The target is a Cupin 2 conserved barrel domain protein from Ignicoccus.

Target sequence: MVCKPKVVKWDEVEAKEVPREVATKTTIRWVIGPGEAPTFYLRVFEVEPGGEIFEHSHPWEHEIFVLNGKGIVRINGEEYEVGPGTVLYIPPCSKHYYKNTGDEVLRFICIIPKEGAK

Starting minibinder: SRLLRRLKNFPGVSEATRRRAVEILRKVVRKYETGEQTVTEDDYRFLERLRREHPDFHALWATLVWKEAGLQ

Computed backbone of the complex, before any changes:
Amino acid sequence: MVCKPKVVKWDEVEAKEVPREVATKTTIRWVIGPGEAPTFYLRVFEVEPGGEIFEHSHPWEHEIFVLNGKGIVRINGEEYEVGPGTVLYIPPCSKHYYKNTGDEVLRFICIIPKEGAK
Amino acid sequence: SRLLRRLKNFPGVSEATRRRAVEILRKVVRKYETGEQTVTEDDYRFLERLRREHPDFHALWATLVWKEAGLQ
């Protein structure tokens, strides 16, 4: 049971490099992660210019809010341009791919259900 | 797991290619679990080729990396 509140600045949480095997120039911060919340987790991704998160899929969804930068997100073969304020829902079992097509960091909030962290 | 069985039995990809991909998956998972780095530059070149030649297979492979490394 997780009853403790958490109030932090997103950038005070340590960034971890996403493995070279699945992404380039990408870091992830588990701002609210396992053990801190019972049902879903909030991560912040940063992708530097020219970086990619390679195409993959899984049986859980993403809810995404873009904070900065611009890029392309491909979902089930269809490409969408994204920028600050863009909101995405990526359904379960959807192939998805991300690329930073701008010259600033592509930063976005990515929420997953707890099933996605195991 | 169900996903790992799908990877091991993926249609249209040779047994040798599937076996090599599973081997590299285990190296990557071990790297994240223990910090041990055994993934070679030849492994990365293989993965780049895999992504080009068998994109659906690579997407499943990458899914397993994300799941096993706890990054999603």

Every structure described here was modeled, and every statement about binding is a prediction drawn from those models, not a measurement.

The first variant carried K67R, and predicted affinity stayed about level. Lys67, in the binder's fourth helix, had only grazed the target's Lys118, whereas the arginine lay against the target's Trp60. A flat guanidinium group can pair well with an aromatic ring, but this contact brought no clear gain, so the starting design remained the template.

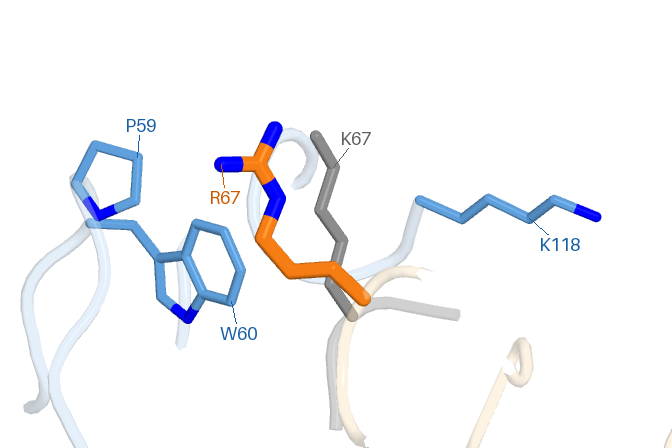
The K67R swap is shown near target Pro59, Trp60 and Lys118, with the old side chain in gray, the new one in orange and target residues in blue. The close-ups each come from a single predicted structure, whose polar contacts are dashed; a bond that most other predictions lack is treated as absent in the text.

With H58K, predicted affinity fell sharply. The binder's His58, also in helix 4, had rested against the target's Phe54. The lysine variant could not be placed reliably on the target, so its contacts are unknown. A flexible, charged chain may be a poor substitute for a compact ring beside phenylalanine.

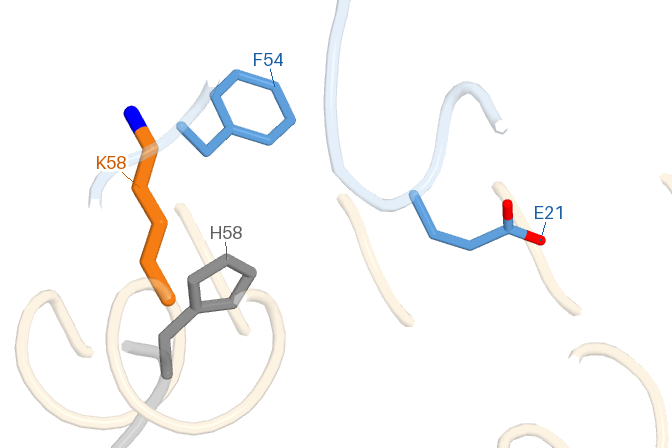
The H58K swap is shown with target Glu21 and Phe54.

R51F was predicted to destabilize the complex severely. From helix 3 of the binder, Arg51 had leaned on the same target residue, Phe54. Phenylalanine might seem a natural partner for another aromatic ring, yet the model found no dependable binding arrangement. The arginine's reach, its positive charge or both may have mattered.

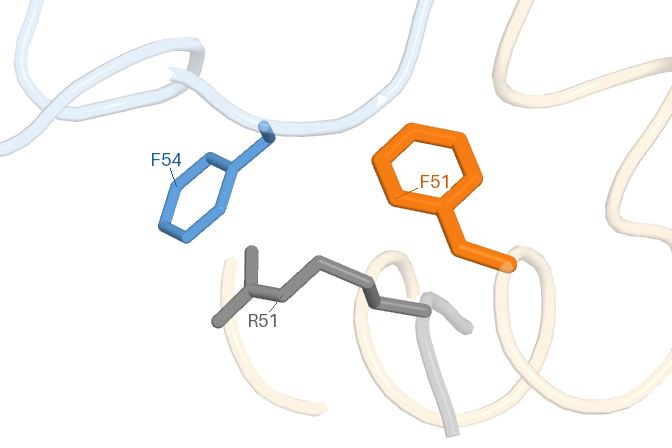
The R51F swap is shown with target Phe54.

The double swap L47N/A59Y lowered predicted affinity. The binder's Leu47, in helix 3, had no lasting contact with the target, while Ala59, in helix 4, sat against the target's Glu55. Again the modeled placement was uncertain. Tyrosine could have crowded the alanine's site, or asparagine could have weakened helix 3, and the two effects cannot be separated.

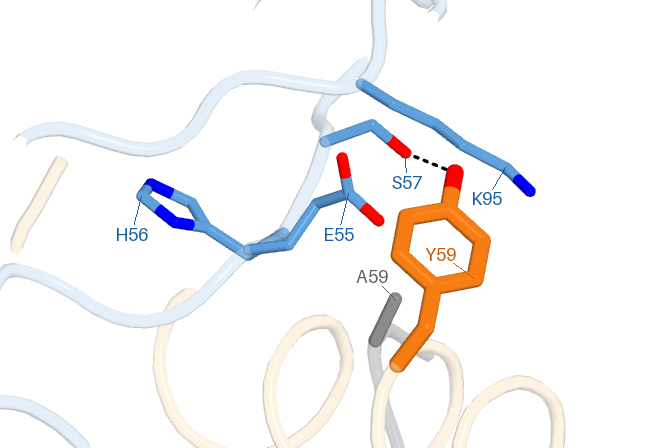
The A59Y swap is shown with target Glu55, His56, Ser57 and Lys95.

For T17E/K31R, both in the binder's helix 2, predicted affinity rose. Position 17 made no consistent target contact as either threonine or glutamate. At position 31, arginine kept the salt bridge that lysine had formed with the target's Glu21, while the binder's Tyr32 came away from target Pro19. Arginine can engage a carboxylate through two nitrogens at once, which may have helped, but neither swap was tested alone. This variant became the template.

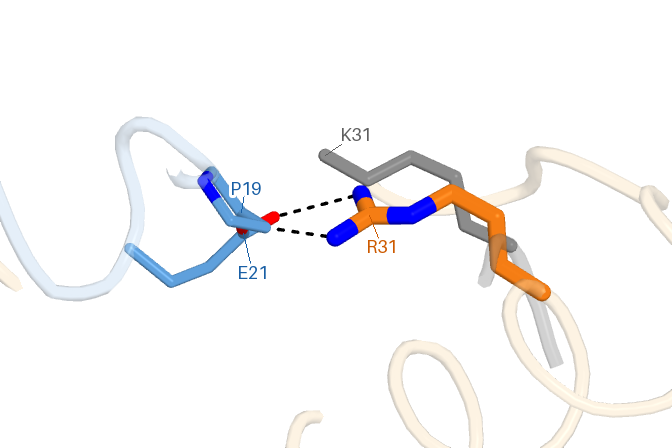
The K31R swap is shown with target Pro19 and Glu21.

A59L, made on the new template, was predicted to destabilize the complex. Leucine still touched the target's Glu55, as alanine had, and also reached its Lys95. However, the binder's Asp56 lost its salt bridge to that lysine, and farther along helix 4, Thr63 and Trp66 parted from target His58 and Phe45, respectively. The larger side chain probably disturbed the seating of the helix, a reading that also fits the earlier variant containing tyrosine here.

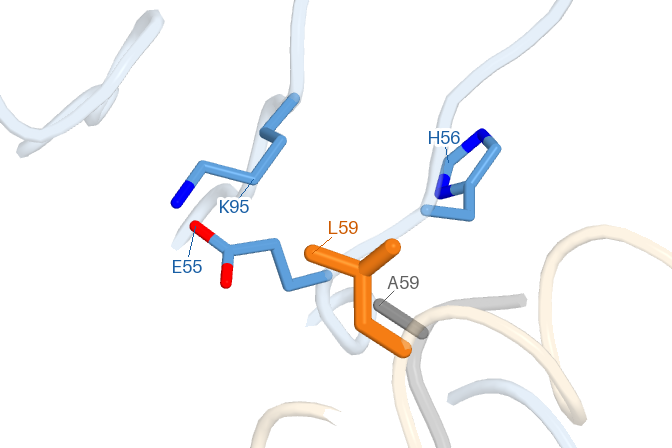
The A59L swap is shown with target Glu55, His56 and Lys95.

Predicted affinity fell with R51E. Unlike arginine, the glutamate did not stay against the target's Phe54, and the salt bridge between binder Glu41 and target Arg20 also disappeared. The binder settled differently, with its Tyr32 against target Lys16 and Pro19 and its Val65 against Pro19. These additions apparently did not make up for the weaker hold of helix 3.

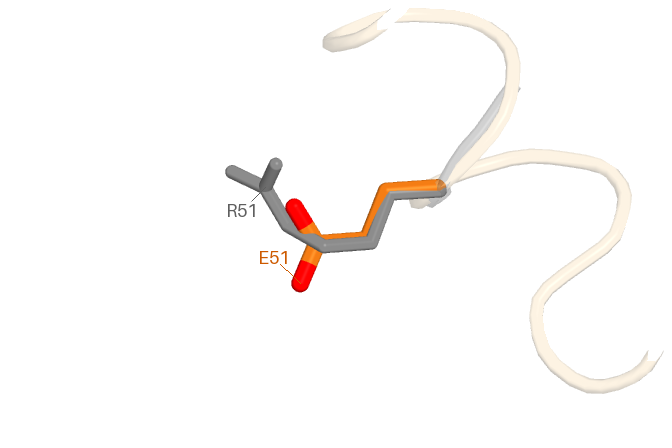
The R51E swap is shown with the old binder laid onto the new pose, and no target residue is close enough to be drawn.

R51P brought a large drop in predicted affinity. The contact with target Phe54 was lost, and the binder's Glu41 and Tyr44 both let go of target Arg20. Binder Tyr32 and Val65 gained packing on target Pro19, and Trp66 on target Ile53. Proline lacks arginine's length and charge, and it cannot donate a helical backbone hydrogen bond, so it may also have distorted helix 3.

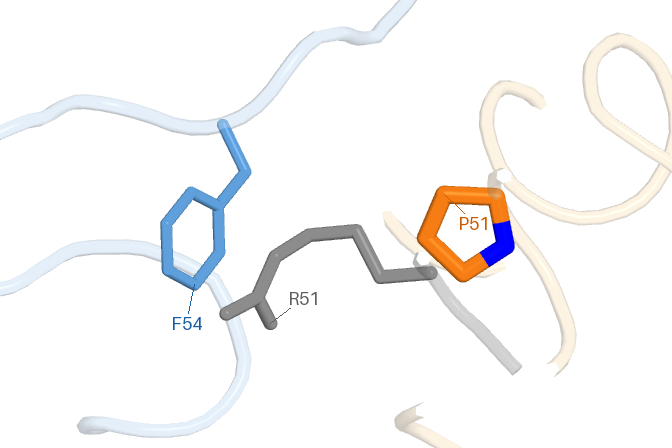
The R51P swap is shown with target Phe54.

Q72H left predicted affinity essentially unchanged. At the binder's C-terminal tip, Gln72 had lain against target Trp60 and hydrogen-bonded through its backbone to target Arg43. Histidine rested on target Trp30 instead. The tail seemed able to trade one set of contacts for another of similar worth, and the template kept its glutamine.

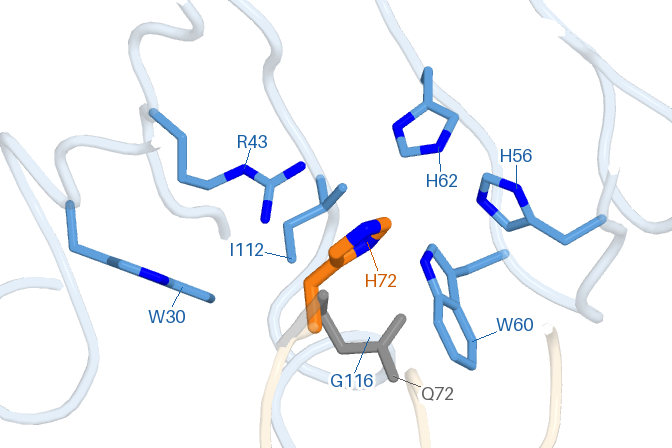
The Q72H swap is shown with target Trp30, Arg43, His56, Trp60, His62, Ile112 and Gly116.

W61F was predicted to stabilize the complex. Trp61, in the binder's helix 4, had pressed against the target's Glu21, which the smaller phenylalanine only brushed. Meanwhile, the binder's Leu47 and Val65 both came into contact with that glutamate. Trimming the ring probably let Glu21 settle among these neighbors while keeping the site hydrophobic, so a residue that touched the target less could still improve the modeled fit. The swap joined T17E/K31R in the template.

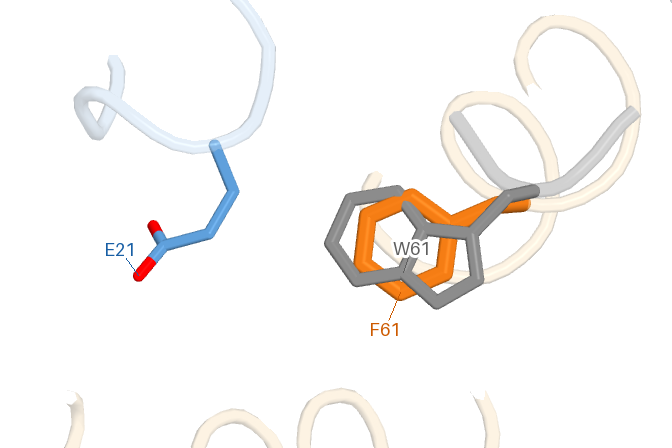
The W61F swap is shown with target Glu21.

With D56S, predicted affinity hardly moved. Asp56, in helix 4 of the binder, had formed a salt bridge with the target's Lys95. Serine made a hydrogen bond to the same lysine, and binder Ala59 picked up packing against target Glu55. A neutral polar partner therefore seemed sufficient here, though with no advantage the swap was not carried forward.

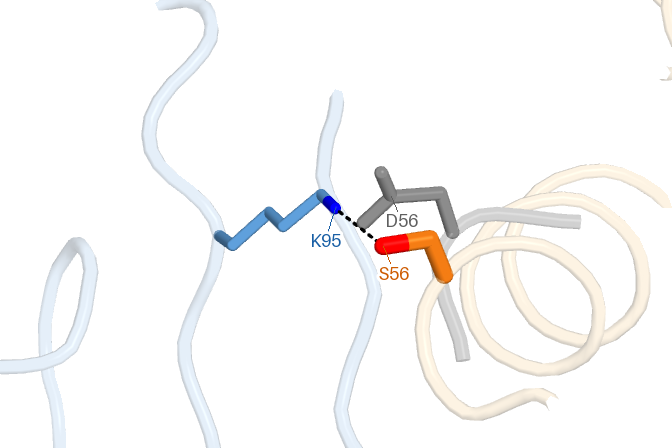
The D56S swap is shown with target Lys95.

F61K lowered predicted affinity. Where the binder's phenylalanine had lightly touched target Glu21, lysine formed a hydrogen bond to that residue's backbone, without making a salt bridge to its side chain. Burying a charged amine is costly, and the ring may also have supported packing between the binder's own helices. Of the residues tried here, the smaller aromatic fared best.

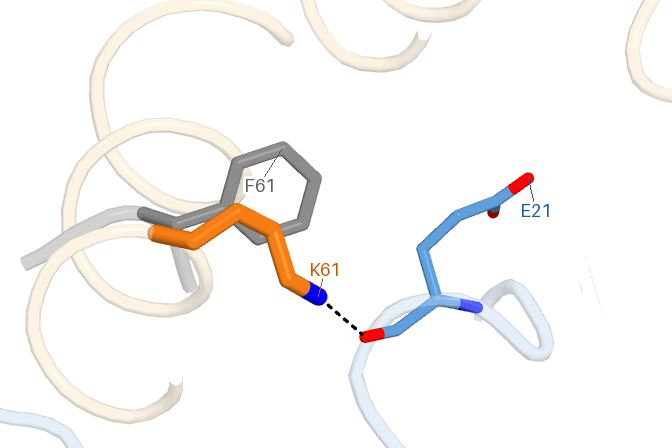
The F61K swap is shown with target Glu21.

Under R31A/V39N, predicted affinity fell steeply. Alanine at binder position 31 removed the salt bridge to target Glu21 and made no lasting contact of its own. In the loop before helix 3, Val39 had just reached Glu21, and asparagine now hydrogen-bonded to it. Binder Phe61 also packed more closely on that glutamate. Losing the charge partner is a plausible cause of the decline, although the loop swap may have contributed.

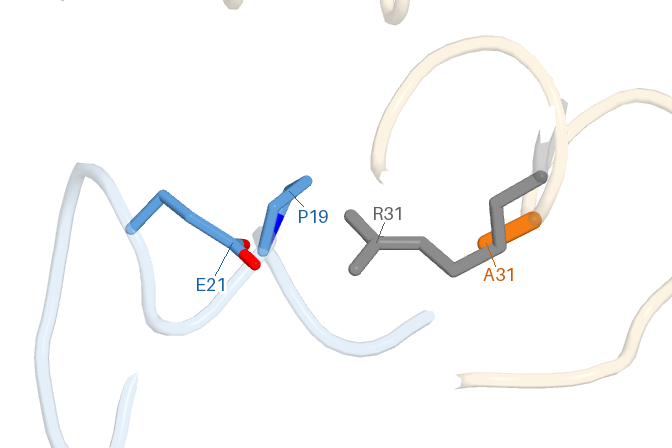
The R31A swap is shown with target Pro19 and Glu21.

E41Q/R51N was predicted to destabilize the complex. Both swaps loosened contacts made by the binder's helix 3. Gln41 only skimmed target Arg20, where glutamate had formed a salt bridge, and the short Asn51 scarcely reached target Phe54. In addition, binder Asp56 ended up near the like-charged Glu55 of the target. Any of these changes could have been costly, so the loss cannot be assigned to one swap.

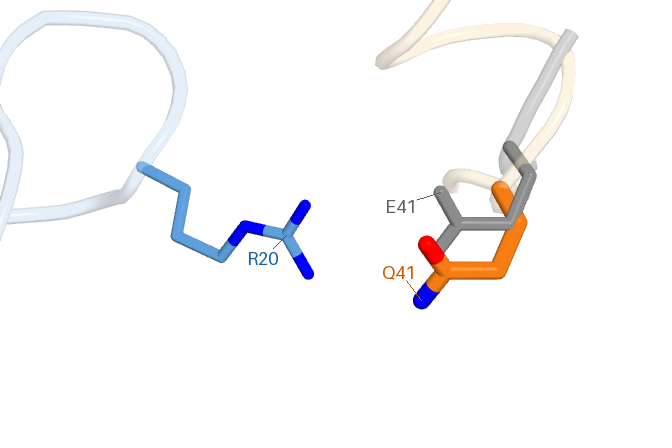
The E41Q swap is shown with target Arg20.

R51E was tried again, now on the template containing Phe61, and predicted affinity dropped sharply. This time the glutamate stayed against target Phe54, but it lay close to the target's Glu52, and binder Val65 lost its contact with target Glu21. Touching Phe54 was evidently not enough. An acidic neighbor would repel glutamate and favor arginine, which may help explain why the neutral replacements also fared poorly.

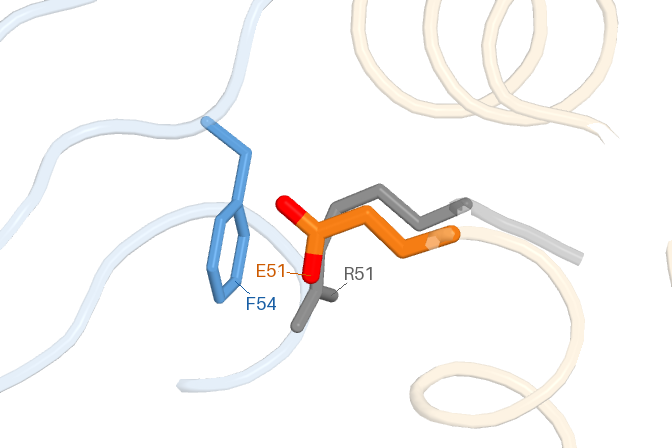
The R51E swap is shown with target Phe54.

T63R raised predicted affinity. Thr63, in the binder's helix 4, had hydrogen-bonded to the backbone of target Ser57. Arginine gave up that bond and stretched across the target's His58 and Trp60, whose rings offer flat surfaces for a long chain and a guanidinium group. Farther along the binder, Trp66 gained contact with target Ile53, Ala69 with Pro19, and Leu71 with Ile28. The gain probably reflected both the new packing and a closer fit of the binder's C-terminal end. This variant became the template.

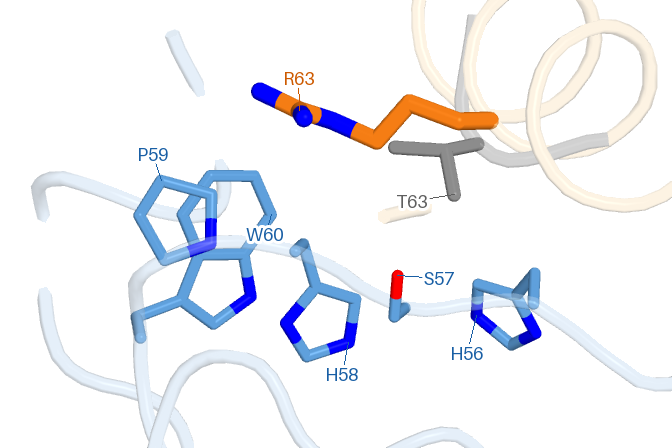
The T63R swap is shown with target His56, Ser57, His58, Pro59 and Trp60.

Next door in helix 4, A62M was predicted to destabilize the complex strongly. The binder's Ala62 had sat in light contact with target Val22, Glu55 and His56. Methionine pressed against target Val22, Phe54 and His56, and binder Ala59 also met that histidine, but binder Trp66 lost its hold on target Ile53 and His56. What looked like spare room around the alanine was probably too small, and filling it displaced the tryptophan.

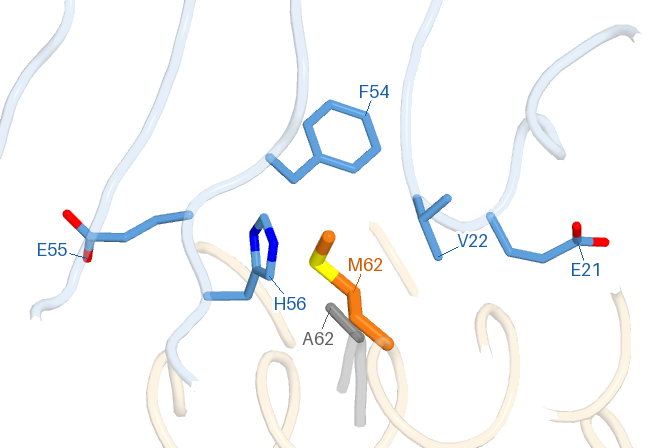
The A62M swap is shown with target Glu21, Val22, Phe54, Glu55 and His56.

With E41Q/A62E, predicted affinity fell a long way. Binder Gln41 lost the salt bridge to target Arg20, and Glu62 packed on target Val22. The binder's Tyr44, Leu47 and Asp56 separated from target Arg20, Glu21 and Lys95, respectively, while its Tyr32 gained contact with target Lys16. Glutamate added both bulk and negative charge to a tight site near acidic target residues. That fits the result with methionine, but E41Q may share responsibility.

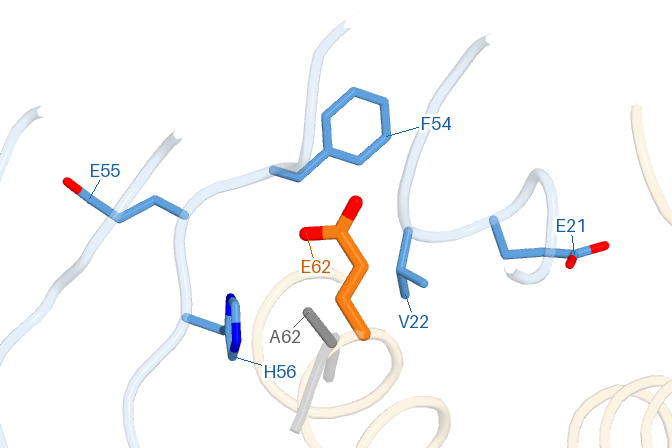
The A62E swap is shown with target Glu21, Val22, Phe54, Glu55 and His56.

The best design overall carried T17E/K31R/W61F/T63R. Its predicted affinity was far above that of the starting design, and its interface was modeled with confidence.

Final sequence: SRLLRRLKNFPGVSEAERRRAVEILRKVVRRYETGEQTVTEDDYRFLERLRREHPDFHALFARLVWKEAGLQ

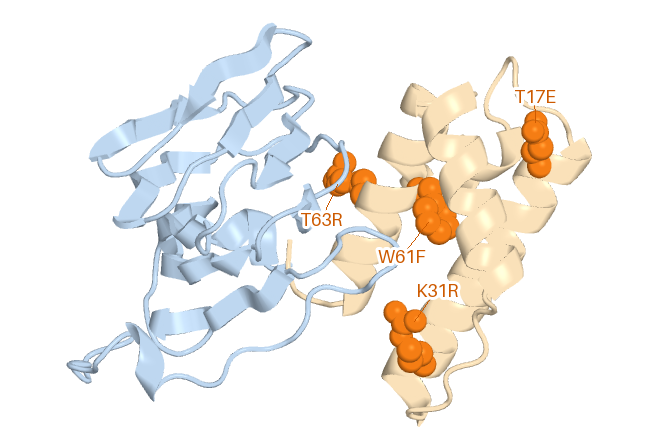
The whole final complex is shown with the target in pale blue, the binder in pale orange and the side chains that differ from the start as orange spheres.

Taken together, the predictions favored a binder that wrapped the target's loop from Val18 to Val22 and answered its charges. Target Glu21 was met by a salt bridge from binder Arg31, a hydrogen bond from Tyr44, and packing from Val28, Leu47 and Val65, with phenylalanine preferred over tryptophan or lysine at nearby position 61. Target Arg20 paired with binder Glu41. Variants that removed either of these binder charges fared worse, although each also carried a second swap.

Along the target's stretch from Ile53 to Trp60, the models favored binder Arg51 and His58 against Phe54, and a long arginine at position 63 across the target's His58 and Trp60. Binder Trp66 supplied a broad aromatic surface for target Val18, Val22, Phe45, Ile53 and His56, and Leu71 packed on target Val18, Ile28 and Trp30, though neither was itself varied. There was more freedom at binder position 56, where aspartate or serine could partner target Lys95, and at positions 67 and 72.

The predictions argued against enlarging the alanines at binder positions 59 and 62, placing lysine at 58 or 61, and replacing Arg51, particularly with an acidic residue near target Glu52 or a proline within the helix. They favored side chains sized to let their neighbors pack, since a new contact tended not to pay when it displaced existing ones.